The target is an ASCH domain-containing protein from Bacillota.

Target sequence: MRALSLRPDYAWEVLTGEKVFEYRTWPTKHRGDLLICATAKKIEGFISRHAIVVVEVTDCQKLSDGTYAWKLDNIRCIKPFPVKGQQRLFNVDDSLIEYPCEQDIIVIDGEEYVTDQFFDQYYEALVD

Starting nanobody, numbered sequentially along the chain: QVQLVESGGGLVRTGGSLRLSCAASGSIYGIYLFKWYRQAPGLQREWIATISRSGRTRYASSVEGRFTGSRENEETVYLYLNNLEPEDTAVYYCEVVTSRRFTSYWGQGTQVTVSS

Computed backbone of the complex, before any changes:
């Protein structure tokens, strides 16, 4: 899977849906799945040095200041795993990416949620 | 929708104390975390505390030993601010992270002003 490294706090904001655009000085033609990884930079209250979430890159817009906004959508949590980040886009073996099992998912009003146990075990436990 | 209301801010002298509260209401389905942040004028928003569903707490080094978070119940947390300094002057925000697609909700903030 294509992967991109972000600051731990920004990677968290992608997971929570607060961050819907990734801003870069360079464009991408990549569309589809993107693994968001938190860098090794330790930021208190956030997860570092792990793959955090899978998103979909749906667009890349050139802005008036010459930078690029990458549209992120289709947020899917994973079981976070250790990763060494690289500059720009890089590849991570798909076999390392584990999604929640059926037992980790509940459906309420047609919407899928992860269980509290899944969140505590795989996300909260990794927070610095 | 989830609504958050921060309260307990105010004007206090150096060395003083305040108790902030964050109360969540609305269609709350599983709250994973309460997080506290602060933002002083012209600065970036700073994470300061996390209170987990189990009541476990974590603090930023800038406030550790002075600030204490506690969970009243599933919908309400407190942040006790002790030995306040002028540099603690900020708007204090609460964030809730819920089980619904890890969606986060924010309050409007409560002002804390510490005078010398």
């Amino acid at each position: 899977m294509r992967a991109l490294s972000l600051r731990p706090d920004y990677a968290w904001e992608v997971l929570t849906g607060e961050k819907v655009f990734e801003y870069r000085t360079w464009p991408t033609k990549h569309r589809g799945d993107l693994l968001i990884c938190a860098t090794a930079k330790k930021i208190e209250g956030f997860i570092s040095r792990h793959a955090i979430v899978v998103v979909e890159v749906t667009d890349c817009q050139k802005l008036s200041d010459g930078t690029y906004a990458w549209k992120l959508d289709n947020i899917r949590c994973i079981k976070p795993f250790p990763v060494k980040g690289q500059q720009r886009l890089f590849n991570v073996d798909d076999s390392l990416i584990e999604y929640p099992c059926e037992q980790d998912i509940i459906v309420i009003d047609g919407e899928e949620y992860v269980t509290d146990q899944f969140f505590d075990q795989y996300y909260e436990a990794l927070v610095d | 929708q989830v609504q958050l209301v921060e309260s307990g801010g105010g004007l206090v002298r150096t060395g003083g104390s305040l108790r902030l509260s964050c109360a969540a209401s609305g269609s709350i389905y599983g709250i994973y975390l309460f997080k506290w942040y602060r933002q002083a004028p012209g600065l970036q928003r700073e994470w300061i505390a996390t209170i987990s569903r189990s009541g476990r707490t974590r603090y930023a080094s800038s406030v550790e030993g002075r600030f204490t978070g506690s969970r009243e119940n599933e919908e309400t947390v407190y942040l006790y601010l002790n030995n306040l300094e002028p540099e603690d002057t900020a708007v204090y925000y609460c964030e809730v992270v819920t089980s619904r697609r890890f969606t986060s909700y924010w309050g409007q903030g409560t002002q804390v002003t510490v005078s010398s």

All structures and binding effects described here were computed, not measured.

## Step 1: Ser99Arg

The binder's Ser99, in CDR3, had no assignable contacts because the starting nanobody could not be placed reliably on the target. With arginine there, the design was a better predicted binder and became the incumbent. Arg99 lay against target Tyr113, suggesting that a longer side chain helped by reaching this aromatic surface.

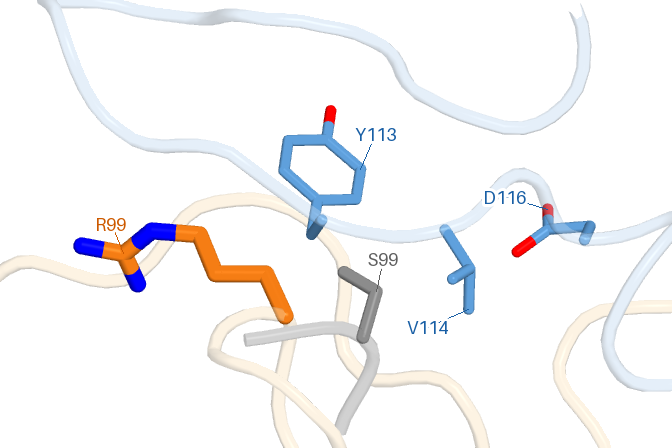
Ser99Arg near target Tyr113, Val114 and Asp116, with the old side chain gray, the new one orange and target residues blue. In every panel, a dashed line is a polar contact in that particular model; the text follows the consensus of the predictions, so the two can differ.

## Step 2: Leu33Phe

In CDR1, Leu33 rested on target Phe119. Phenylalanine brought a large predicted loss and was dropped. The complex no longer had a dependable pose, perhaps because the rigid ring could not fit where leucine had.

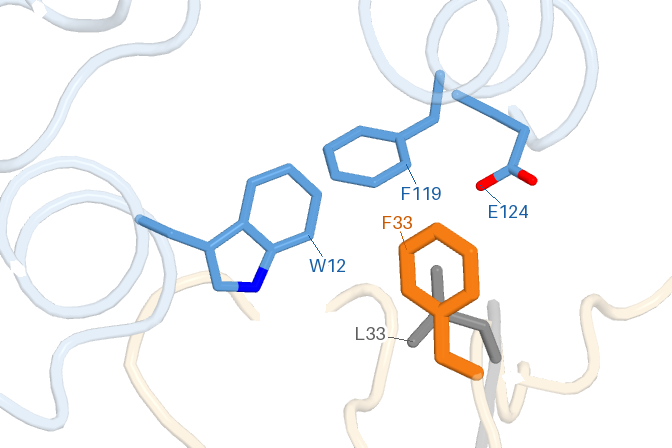
Leu33Phe with target Trp12, Phe119 and Glu124.

## Step 3: Arg101Gly

Arg101 of CDR3 only grazed target Leu15, Ile75 and Glu112. Removing its side chain left predicted binding about the same, and the incumbent stayed. Gly101 brushed target Leu15 and Tyr113, while binder Lys35 gained a hydrogen bond to the target's Gly45 backbone and binder Arg58 a salt bridge to Glu124. Arg101 apparently contributed little.

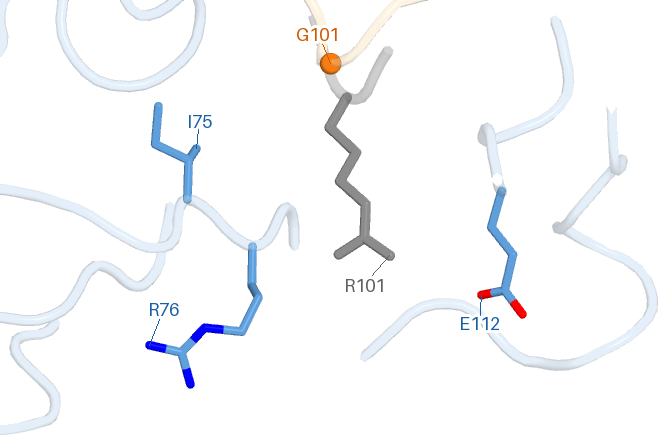
Arg101Gly with target Ile75, Arg76 and Glu112.

## Step 4: Ser104Phe

Ser104, also in CDR3, sat against target Thr16 and hydrogen-bonded to it through both backbone and side chain. The phenylalanine variant was predicted to bind worse and was set aside. Its placement was uncertain, but trading a small hydroxyl group for a bulky ring probably suited this polar spot badly.

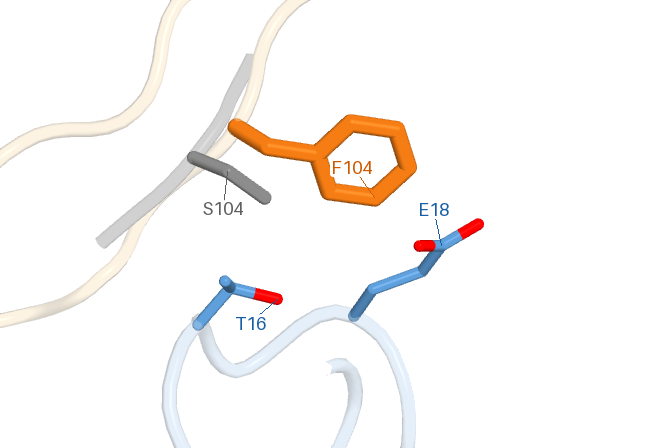
Ser104Phe with target Thr16 and Glu18.

## Step 5: Arg101Tyr

Tyrosine next replaced Arg101, with its glancing contacts to target Leu15, Ile75 and Glu112. The modelled interaction was essentially unchanged, so arginine remained. The tyrosine merely skimmed target Leu15 and seemed to find no useful surface for its ring.

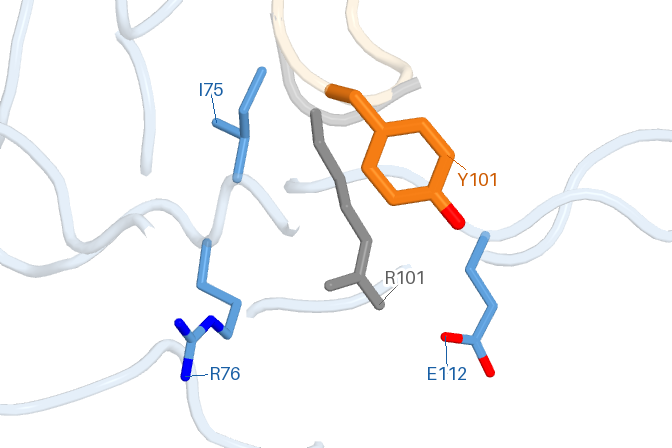
Arg101Tyr with target Ile75, Arg76 and Glu112.

## Step 6: Tyr32Lys

Tyr32 in CDR1 hydrogen-bonded to the backbone of target Val114 and packed against Val114 and Asp116. Lysine made a much poorer predicted binder and was discarded. No reliable pose emerged. A positive charge near target Asp116 presumably could not replace a ring that both covered the surface and positioned a hydrogen bond.

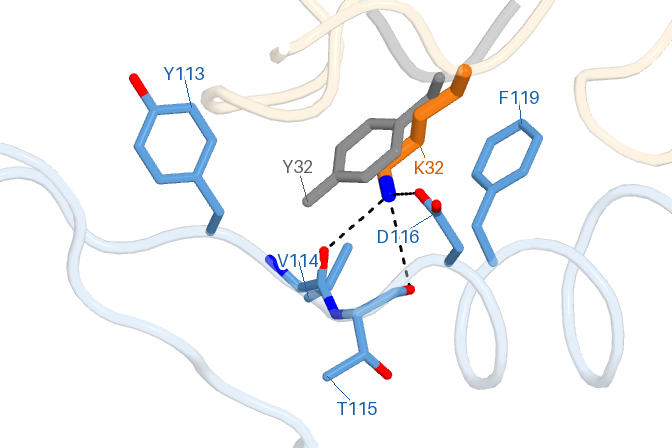
Tyr32Lys with target Tyr113, Val114, Thr115, Asp116 and Phe119.

## Step 7: Arg58His

The CDR2 residue Arg58 leaned on target Val127. With histidine the modelled interaction got weaker, and the incumbent stood. The variant could not be placed with confidence. Being shorter and mostly uncharged, histidine may have been a poor match for the target's acidic C-terminal end.

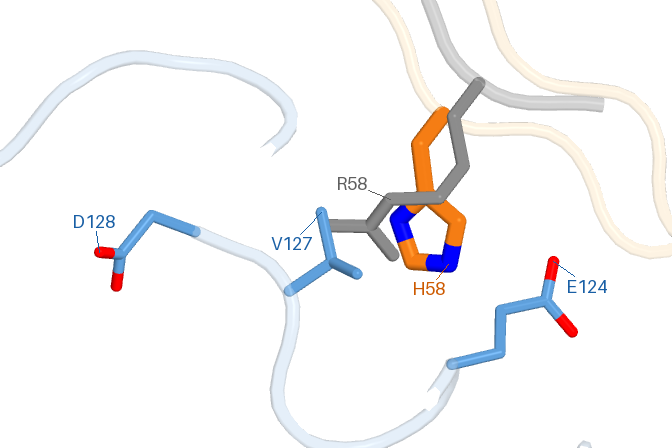
Arg58His with target Glu124, Val127 and Asp128.

## Step 8: Arg100Lys

Arg100 in CDR3 lay along target Glu111 and formed a salt bridge with it. Lysine gave a predicted gain and was carried forward. It packed against target Tyr113 instead, and binder Arg58 acquired a salt bridge to target Glu124. The slimmer side chain may have let the nanobody settle differently, though that same bridge had appeared in step 3 without benefit.

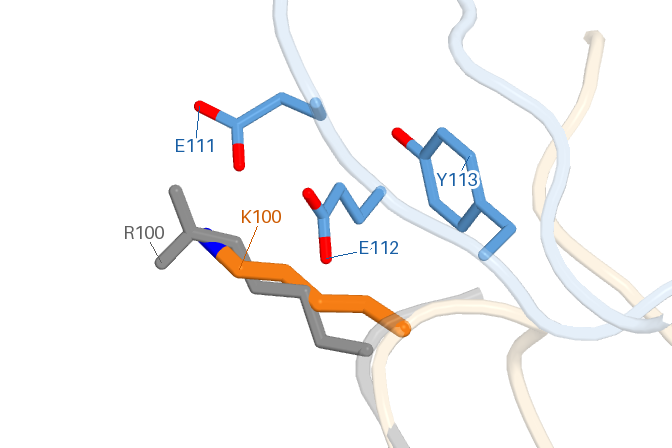
Arg100Lys with target Glu111, Glu112 and Tyr113.

## Step 9: Tyr32Arg/Arg58Ser

Binder Tyr32 now covered target Val114, Asp116 and Phe119 and retained its bond to the Val114 backbone. Binder Arg58 bonded to the backbones of target Glu124 and Val127, besides bridging to Glu124. The double variant was predicted to bind worse and was not kept.

Arg32 hydrogen-bonded to the target backbone at Val114 and Thr115, paired with Asp116 and touched Phe119, whereas Ser58 made no lasting contact. Binder Tyr29 and Lys35 also reached target Asp109 and Trp12, respectively. These additions apparently failed to offset the lost ring and the lost CDR2 contacts, but the blame cannot be divided.

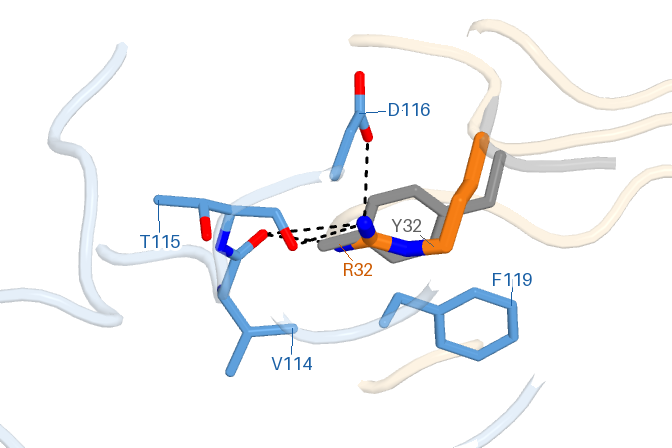
Tyr32Arg with target Val114, Thr115, Asp116 and Phe119.

## Step 10: Arg101Asn

In the incumbent, Arg101 had just a faint contact with target Leu15. Asparagine was predicted to bind far better, and this design took over. Asn101 itself hardly met target Leu15 and Ile75, so its own contacts did not explain the gain. Binder Arg99, however, formed a backbone-to-backbone hydrogen bond with target Val114, while binder Tyr37 left target Phe46. Asparagine may have favored a useful CDR3 shape that glycine and tyrosine, tried before Lys100 was present, had not.

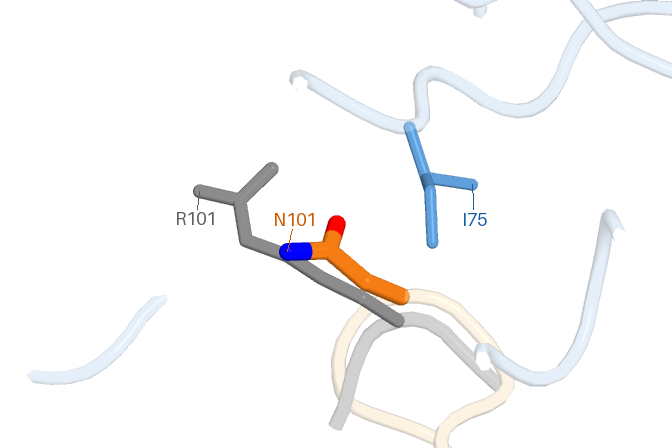
Arg101Asn with target Ile75.

## Step 11: Arg99Gln

By now Arg99 packed against target Tyr113, shared the backbone bond with Val114 and formed a salt bridge with Asp116. Glutamine produced neither a predicted gain nor a loss to speak of, and arginine was retained. Gln99 preserved the Tyr113 contact and the backbone bond, added packing and another hydrogen bond at Val114, and hydrogen-bonded to Asp116. Reach and polar bonding therefore seemed to matter more than charge.

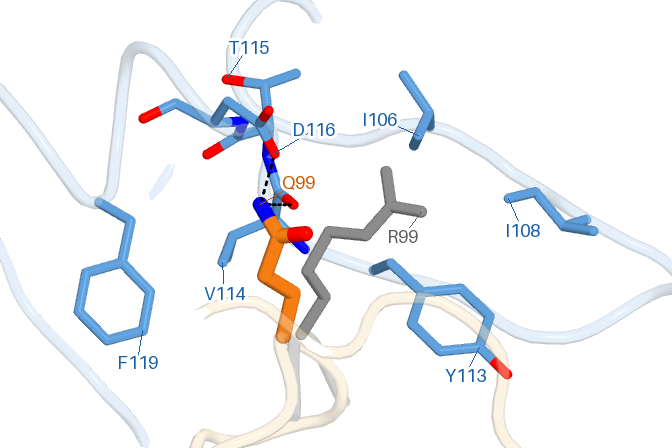
Arg99Gln with target Ile106, Ile108, Tyr113, Val114, Thr115, Asp116 and Phe119.

## Step 12: Phe102Tyr

Phe102 of CDR3 nestled among target Leu15, Cys77, Val114, Phe119 and Tyr123. Adding a hydroxyl made the modelled interaction much weaker, and the change was rejected. Tyr102 bonded to the target backbone at Val114 and Thr115 and still touched Val114 and Phe119, but lost Leu15, Cys77 and Tyr123.

The binder gained contacts with target Trp12, Phe46 and Asp120, but its Leu33 left target Phe119, its Arg45 lost a salt bridge to Glu18, and its Arg58 lost the bond to the Glu124 backbone. The hydrophobic pocket probably disfavored the polar group, shifting the whole interface.

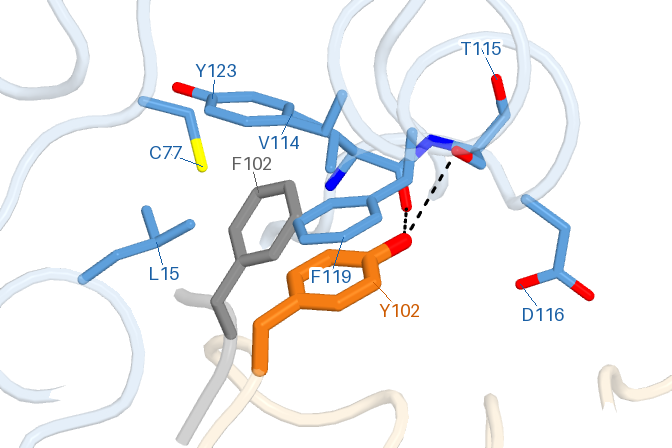
Phe102Tyr with target Leu15, Cys77, Val114, Thr115, Asp116, Phe119 and Tyr123.

## Step 13: Leu33Ile/Lys100Leu

Binder Leu33 contacted target Phe119, while binder Lys100 lay on Tyr113 and now formed a salt bridge with Glu111. Changing both gave a far poorer predicted binder, which went no further. Ile33 touched target Trp12 and Phe119 and Leu100 stayed on Tyr113, but the salt bridge disappeared, as did binder Arg99's backbone bond to target Val114. Either the different branching at 33 or the missing charge at 100 could have been responsible.

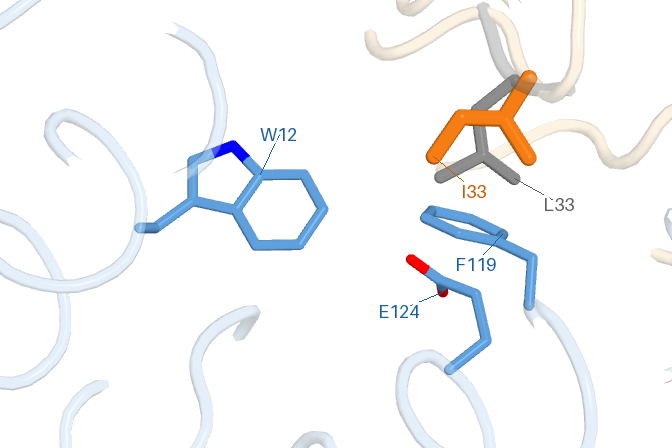
Leu33Ile with target Trp12, Phe119 and Glu124.

## Step 14: Phe102Asp

Aspartate replaced the binder's Phe102 amid target Leu15, Cys77, Val114, Phe119 and Tyr123. The predicted loss was large, and phenylalanine stayed. The model gave no trustworthy pose, as might be expected when a short, charged side chain is offered to a nonpolar pocket.

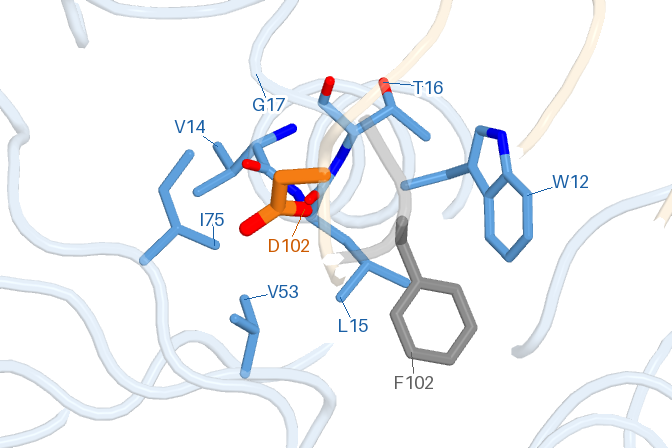
Phe102Asp laid onto the earlier design's pose, with target Trp12, Val14, Leu15, Thr16, Gly17, Val53 and Ile75.

## Step 15: Thr50Asn/Ser104Thr

Thr50 in CDR2 scarcely reached target Glu124, and Ser104 in CDR3 rested on target Thr16, sharing a backbone hydrogen bond. The modelled interaction got stronger with this pair, and both changes entered the incumbent.

Asn50 hydrogen-bonded to target Glu124, and Thr104 packed against Thr16 and Glu18, bonding to the latter. Binder Ser54 gained a hydrogen bond to target Asp120, and binder Arg56 and Arg58 closed onto Glu124. Binder Arg45, Trp47 and Val97 lost contacts with target Glu18, Phe46 and Trp12, respectively. Better pairing with the target's acidic residues plausibly outweighed these losses, although neither change was tested alone.

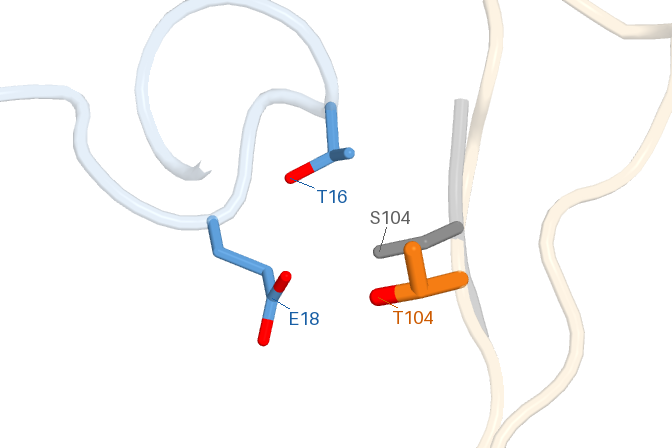
Ser104Thr with target Thr16 and Glu18.

## Step 16: Ser52Tyr/Phe102Ser

Ser52 in CDR2 lightly brushed target Asp120 and Glu124, while Phe102 in CDR3 packed against target Leu15, Cys77, Val114 and Phe119. The combination was predicted to bind much worse and was abandoned. No convincing pose remained. Emptying the pocket was a likely cause, given the other changes at 102, but crowding by Tyr52 could not be excluded.

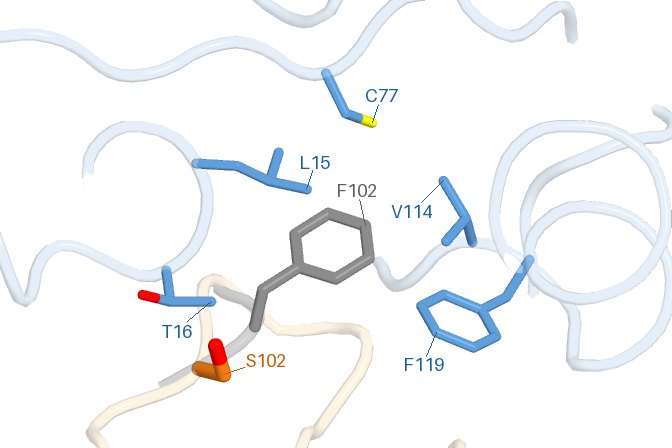
Phe102Ser laid onto the earlier design's pose, with target Leu15, Thr16, Cys77, Val114 and Phe119.

## What the target wants

The best design came from step 15 and carried Thr50Asn/Ser99Arg/Arg100Lys/Arg101Asn/Ser104Thr. It was a far better predicted binder than the start, with a confidently modelled interface.

Final sequence: QVQLVESGGGLVRTGGSLRLSCAASGSIYGIYLFKWYRQAPGLQREWIANISRSGRTRYASSVEGRFTGSRENEETVYLYLNNLEPEDTAVYYCEVVTRKNFTTYWGQGTQVTVSS

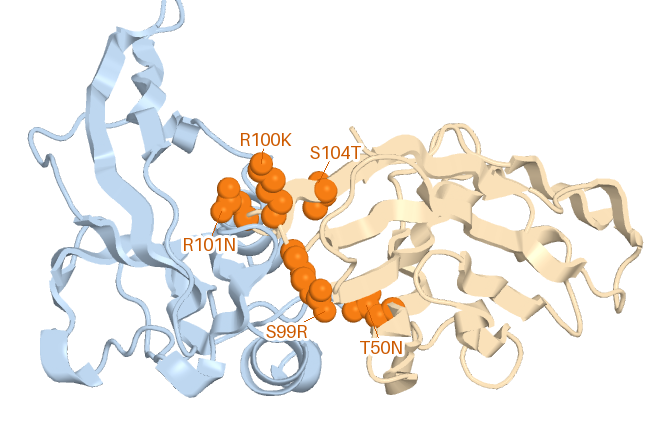
The final complex, with the target pale blue, the binder pale orange and side chains that differ from the start as orange spheres.

The predictions favored a hydrophobic center, with binder Phe102 in the pocket formed by target Leu15, Cys77, Val114 and Phe119, and binder Tyr32, Leu33 and Val97 also covering Phe119. Beside it, binder position 99 suited a long polar side chain, arginine or glutamine, reaching target Tyr113 and Asp116. Lysine was preferred at 100 and asparagine at 101, possibly for their effect on the loop.

Around that center, the models favored hydrogen-bond donors and positive charges facing the target's acidic residues. Binder Arg53 met Asp116, Ser54 met Asp120, and Asn50, Arg56 and Arg58 converged on Glu124. A small hydroxyl-bearing residue at binder position 104 suited target Thr16 and Glu18.

The predictions argued against polar or charged replacements for binder Phe102, even tyrosine, against phenylalanine at 33 or 104, and against giving up Tyr32 or Arg58. New hydrogen bonds did not rescue the variants that sacrificed these anchors.